# Side-chain swaps in a minibinder against a bacterial cupin

A tryptophan on one strand of this bacterial cupin marked the spot where the minibinder's tail settled, while two binder helices lay across nearby strands and loops. All structures and binding changes described here were computed from modelled interfaces, and none was measured.

Target: MIGPPLEPFPDDRAGEKGIDASRERLRAAGVEPHAWSNAAGDPYAAHQHVTTKLLICAAGSITFFVGPDEQPVELMAGDGFVLPAGTWHAALVGPEGCTCLEGHR

Starting binder: SDAEIYRQLRDLAALVRSHPDVPEGEKRRMLYVIRMSVEAVESDPAYVRRSIAALRRPLAAGPAAANAGRRDRV

Each mutant was made from, and compared with, the working design, meaning the best binder so far. Swaps always refer to the binder.

## 1. Met36Arg/Arg70Lys

Met36, on helix 2, had no steady partner, and Arg70, in the tail, grazed target Asn38 and Tyr44. Computed binding went up, and both swaps were kept. Arg36 formed a salt bridge with target Glu74 and touched Ile2, while Lys70 paired with target Asp42 and lay against Tyr44. Either new charge pair could explain the gain.

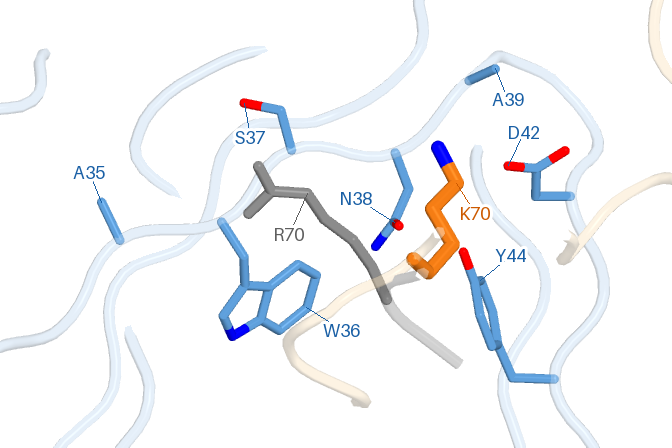
Arg70Lys near target Asp42 and Tyr44, with the old side chain gray, the new one orange and target residues blue. In every panel, a dashed line is a polar contact in that particular model; only those that persist from model to model count as bonds in the text.

## 2. Arg73Asn/Val74Ala

In the tail, Arg73 skimmed target Trp36, Lys53 and Glu102, while Val74 nestled among target Trp36, Tyr44, Phe64 and Ala91. The score was essentially unchanged, and the working design stood. Asn73 leaned on target Tyr44. Ala74 gave up target Phe64 and Ala91 but kept its backbone hydrogen bonds to His47, Lys53 and His89, which perhaps mattered more than bulk.

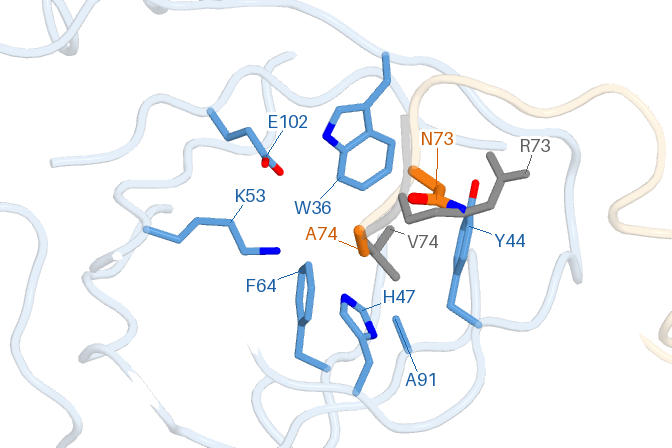
Arg73Asn/Val74Ala beside target Trp36, Tyr44 and Phe64.

## 3. Arg29Phe/Asn67Leu

Arg29, on helix 2, lay over target Phe65 and Ala90 and paired with Glu70. The tail's Asn67 hydrogen-bonded to the backbone of target Pro43. The mutant scored far below the working design and could not be placed reliably. Neither new side chain could make those polar interactions, a plausible cause.

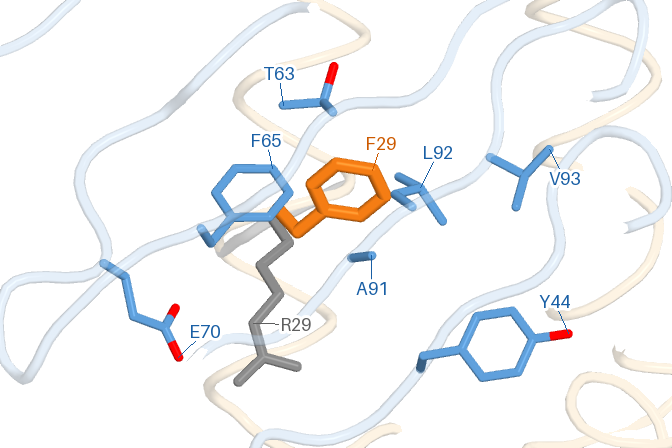
Arg29Phe overlaid on the earlier pose, near target Phe65 and Glu70.

## 4. Tyr47Arg/Val74Ala

Tyr47, on helix 3, rested on target Pro95 and Glu96, and Val74 sat in the aromatic pocket around target Trp36. This pair was superior by the score and was carried forward. Arg47 kept target Pro95, hydrogen-bonded to Ser61 and took over the Glu96 salt bridge from binder Arg50. Ala74 again shed packing, so the arginine seemed the likelier contributor, though it was never tested alone.

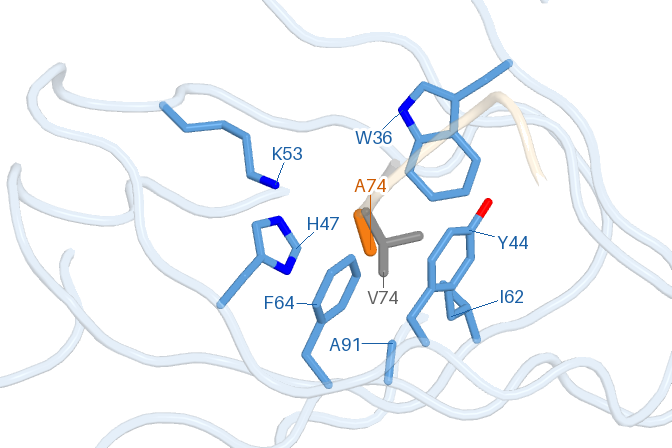
Val74Ala among target Trp36, Tyr44 and Phe64.

## 5. Arg29Gln/Ser51Met

Arg29 spanned target Phe65, Ala90 and Glu70, while Ser51, on helix 3, just reached target Pro95. The swaps were predicted to be severely damaging, and no dependable binding mode emerged. Glutamine is polar but cannot form a salt bridge, and methionine may have crowded the target loop.

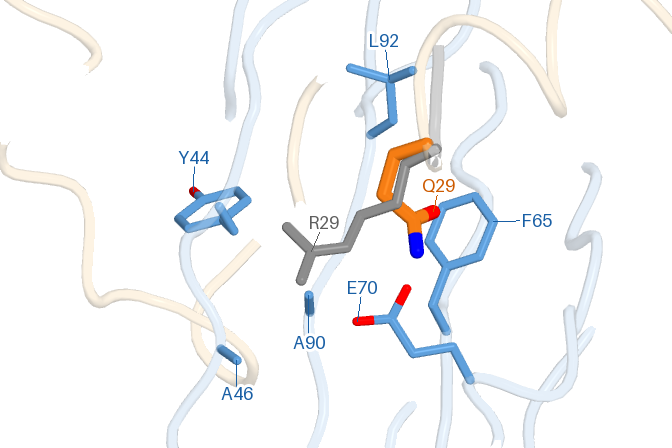
Arg29Gln overlaid on the earlier pose, near target Phe65, Glu70 and Ala90.

## 6. Met30Leu/Arg47Gln

Met30, on helix 2, brushed target Leu92, and Arg47 engaged target Ser61, Pro95 and Glu96. Computed binding went down sharply, leaving the binder's position uncertain. Removing the charge opposite target Glu96 looked more disruptive than exchanging hydrophobic residues, although the effects could not be separated.

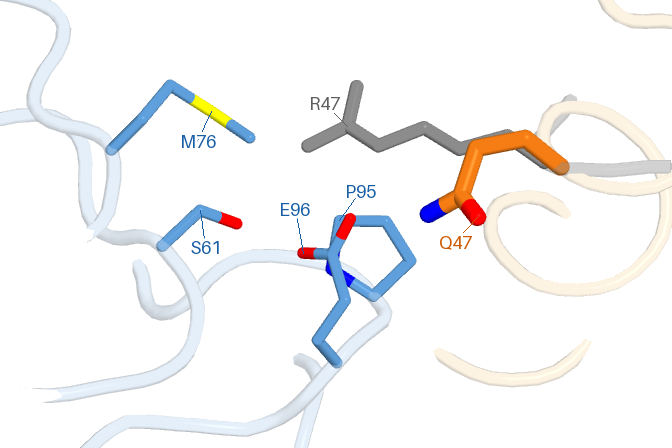
Arg47Gln overlaid on the earlier pose, near target Ser61, Pro95 and Glu96.

## 7. Arg47Ala/Asp72Glu

Arg47 linked target Ser61 and Glu96, whereas the tail's Asp72 had no lasting contact. This mutant was far inferior by the score. Ala47 scarcely reached target Pro95. Glu72 picked up target Trp36, Ser37 and Tyr44, and binder Arg50 regained target Glu96, but these contacts apparently could not replace those of Arg47.

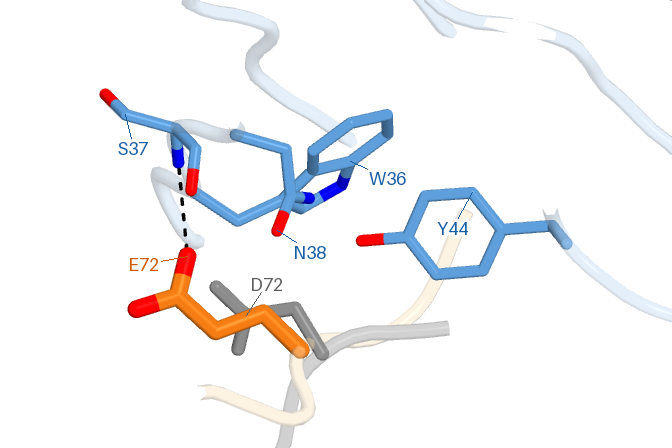
Asp72Glu beside target Trp36, Ser37 and Tyr44.

## 8. Pro58Asn/Ala74Ile

Pro58, on helix 3, grazed target Gly41, and Ala74 sat against target Trp36 and Tyr44. Computed binding stayed about level, so neither swap was kept. Asn58 hydrogen-bonded to the backbone of target Gly41 and touched Pro43, while Ile74 added packing against target His47 and Phe64. Binder Arg57 lost its salt bridge to target Asp42, possibly cancelling any gain.

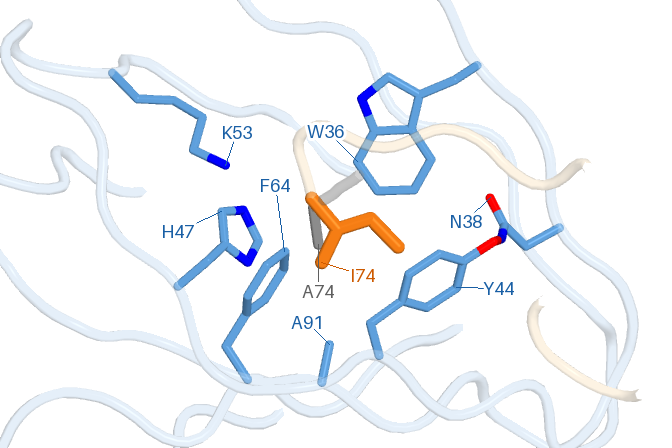
Ala74Ile among target Trp36, Tyr44, His47 and Phe64.

## 9. Arg47Lys/Arg73His

Arg47 held target Ser61, Pro95 and Glu96, while Arg73 hovered at the edge of the aromatic pocket. The pair was computed to be unfavorable. His73 met target His47, and Lys47 retained only target Pro95. Charge alone seemed insufficient, perhaps because lysine lacks arginine's reach and its broad array of hydrogen-bond donors.

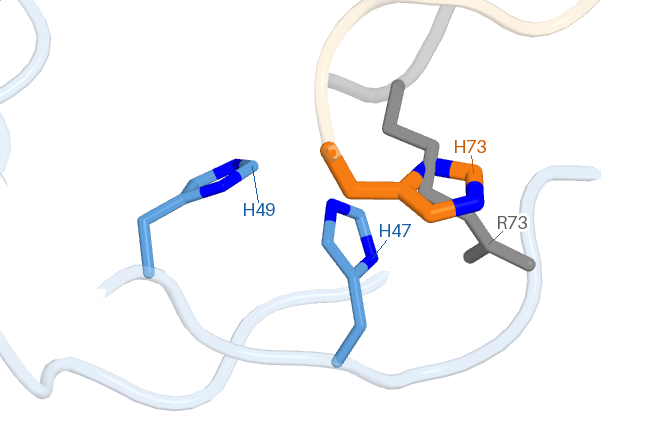
Arg73His near target His47 and His49, with the old binder overlaid on the new pose.

## 10. Arg36Phe/Ala74Val

Binder Arg36 paired with target Glu74, and binder Ala74 touched target Trp36 and Tyr44. The mutant scored far below the working design, with no trustworthy placement. Valine had fitted the pocket in earlier designs, so suspicion fell on putting phenylalanine opposite a carboxylate.

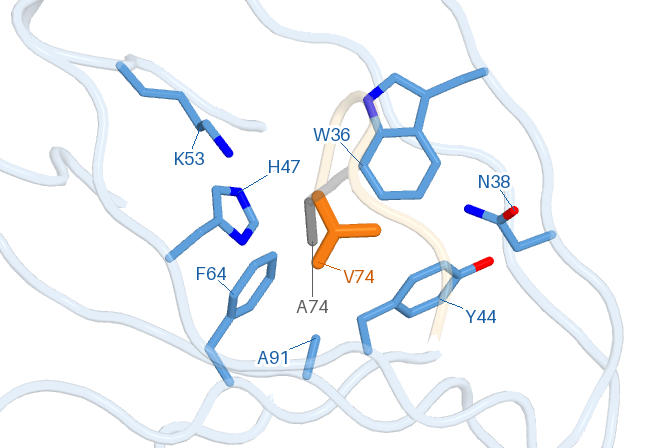
Ala74Val near target Trp36, Tyr44 and Phe64.

## 11. Met30Trp/Tyr32Leu

On helix 2, Met30 lightly touched target Leu92, while Tyr32 covered target Phe65 and Pro72 and hydrogen-bonded to Glu74. Computed binding fell steeply. Trp30 reached target Pro43 and Leu92, but Leu32 kept only target Phe65, and binder Glu26 came off target Pro43. Losing tyrosine's ring and hydroxyl, accommodating tryptophan, or both may have been responsible.

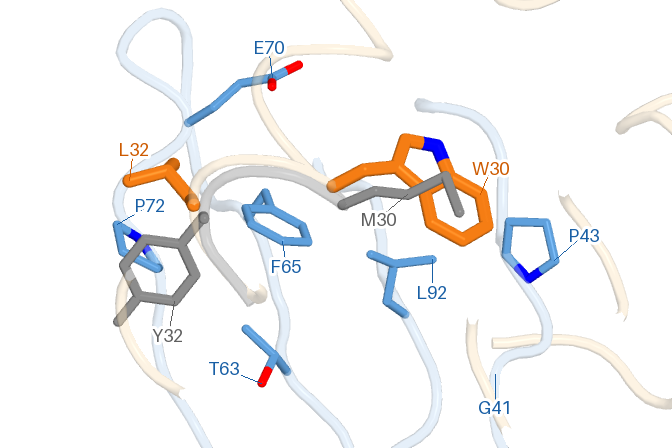
Met30Trp/Tyr32Leu with target Pro43, Phe65, Pro72 and Leu92.

## 12. Arg29Glu/Arg73Lys

Arg29 formed a salt bridge with target Glu70, and Arg73 made only glancing contacts around target Trp36. The swaps were computed to be strongly unfavorable, and the model settled on no clear arrangement. The tail swap preserved charge, so repulsion between binder Glu29 and target Glu70 was the more natural explanation.

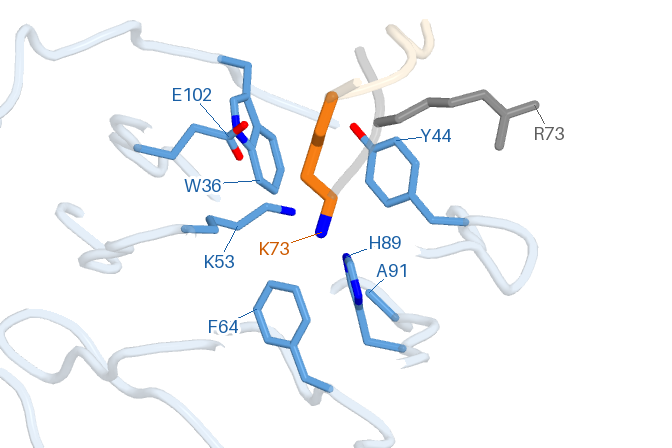
Arg73Lys near target Trp36, Lys53 and Glu102.

## 13. Arg47Tyr/Ala54Met

Along helix 3, Arg47 contacted target Ser61, Pro95 and Glu96, and Ala54 faced target Ala40. By the score, this mutant was greatly inferior. Tyr47 kept only target Pro95, while Met54 spread over target Ala40, Gly41, Gly94 and Pro95. The distant binder Ala74 lost backbone hydrogen bonds to target His47 and His89, suggesting that the binder had shifted.

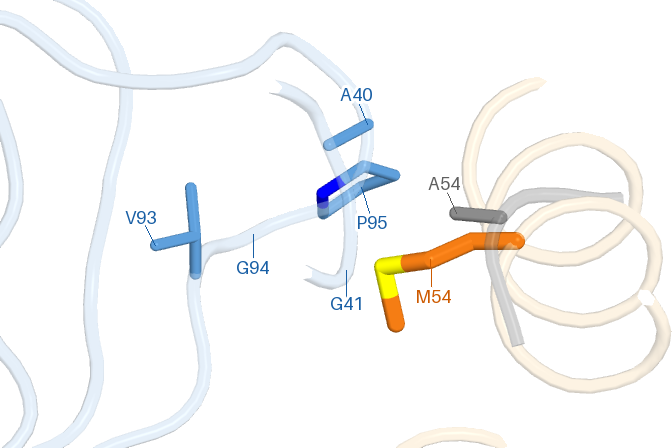
Ala54Met among target Ala40, Gly41, Gly94 and Pro95.

## 14. Ala54Asp/Pro58Tyr

Ala54 rested on target Ala40, with Pro58 just brushing target Gly41. The combination was predicted to be highly damaging. Asp54 still touched target Ala40 and Tyr58 reached target Pro43, but binder Arg57 lost target Asp42. A new carboxylate near that charge pair may have upset it, as might the bulky ring.

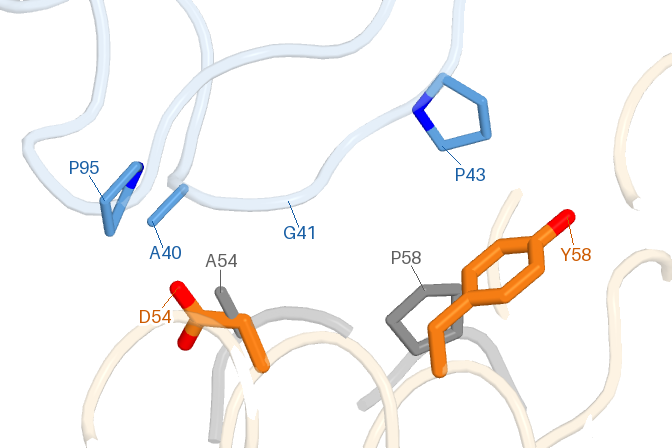
Ala54Asp/Pro58Tyr beside target Ala40, Gly41 and Pro43.

## 15. Glu26Leu/Arg73Asn

Glu26, on helix 2, lay against target Pro43, and Arg73 skimmed target Trp36, Tyr44, Lys53 and Glu102. The mutant scored above the working design and replaced it. Leu26 touched both target Pro43 and Leu92, a nonpolar patch that should suit leucine better than glutamate. Asn73 settled against target Trp36 and Tyr44, hydrogen-bonding to the latter, and binder Pro58 drew closer to target Gly41 and Pro43. Asn73 had also appeared in the neutral second mutant, so any benefit from it may have depended on context.

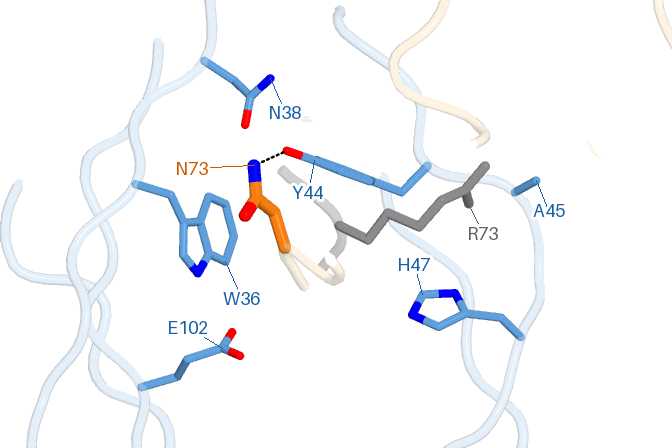
Arg73Asn beside target Trp36 and Tyr44.

## 16. Arg47Phe/Arg57Gln

Arg47 engaged target Ser61, Pro95 and Glu96. Farther along helix 3, Arg57 paired with target Asp42 and hydrogen-bonded to the Ala40 backbone. Computed binding dropped heavily, and no reliable complex was predicted. Removing both of this helix's salt bridges to the target probably left it poorly anchored.

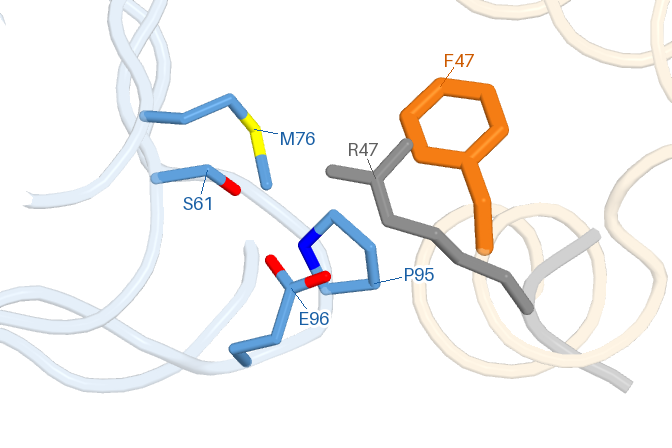
Arg47Phe overlaid on the earlier pose, near target Ser61, Pro95 and Glu96.

## 17. Arg28Lys/Ala54Val

Arg28, on helix 2, paired with target Glu70, and Ala54 sat against target Ala40. This mutant scored below the working design. Lys28 found no steady partner. Val54 added target Gly41, but binder Pro58 lifted off that loop and binder Asn73 lost its hydrogen bond to target Tyr44. Lysine's shorter reach and valine's branched bulk were both plausible causes.

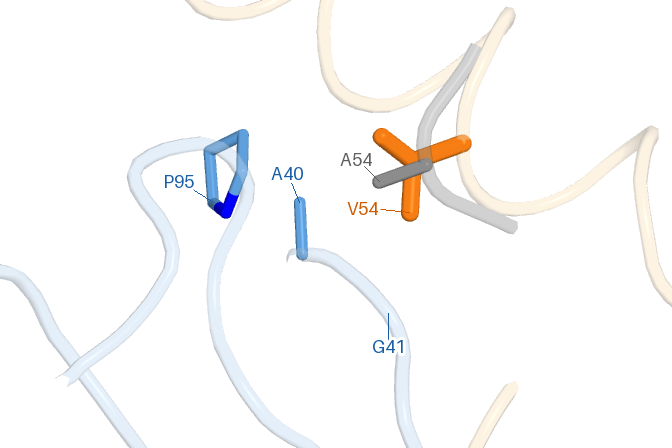
Ala54Val beside target Ala40, Gly41 and Pro95.

## The resulting design and the target's preferences

Mutant 15 was the best design overall and scored far above the start. It carried Glu26Leu/Met36Arg/Tyr47Arg/Arg70Lys/Arg73Asn/Val74Ala, and its interface was predicted with confidence.

Final binder: SDAEIYRQLRDLAALVRSHPDVPEGLKRRMLYVIRRSVEAVESDPARVRRSIAALRRPLAAGPAAANAGKRDNA

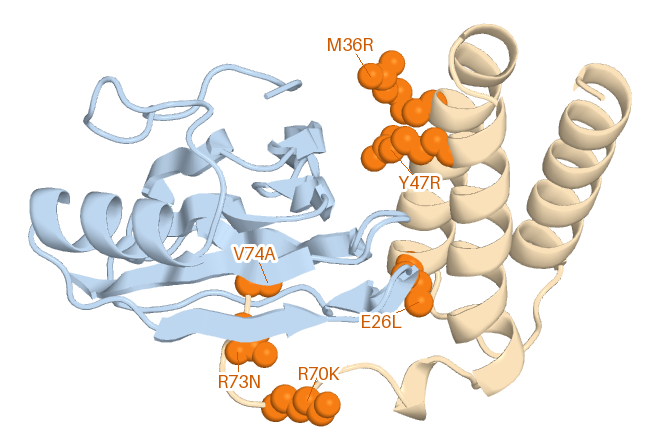
The final complex, with the target pale blue, the binder pale orange and side chains that differ from the start as orange spheres.

The predictions favored arginines facing the target's acidic residues: binder positions 28 and 29 opposite Glu70, 36 opposite Glu74, 47 opposite Glu96 and 57 opposite Asp42. Every mutant that removed one scored lower, even with lysine in its place, although each also carried a second swap.

Around these charges, the favored binder set Leu26 against target Pro43 and Leu92, Tyr32 across target Phe65 and Pro72, and a small Ala54 against target Ala40. Its tail placed Asn73 beside target Trp36 and Tyr44, and the terminal backbone hydrogen-bonded to target His47, Lys53 and His89 whether that last residue was alanine, valine or isoleucine.

The predictions argued against neutralizing or reversing the five arginines, shrinking binder Tyr32, or adding bulk or charge at binder position 54. Extra packing elsewhere did not make up for those changes.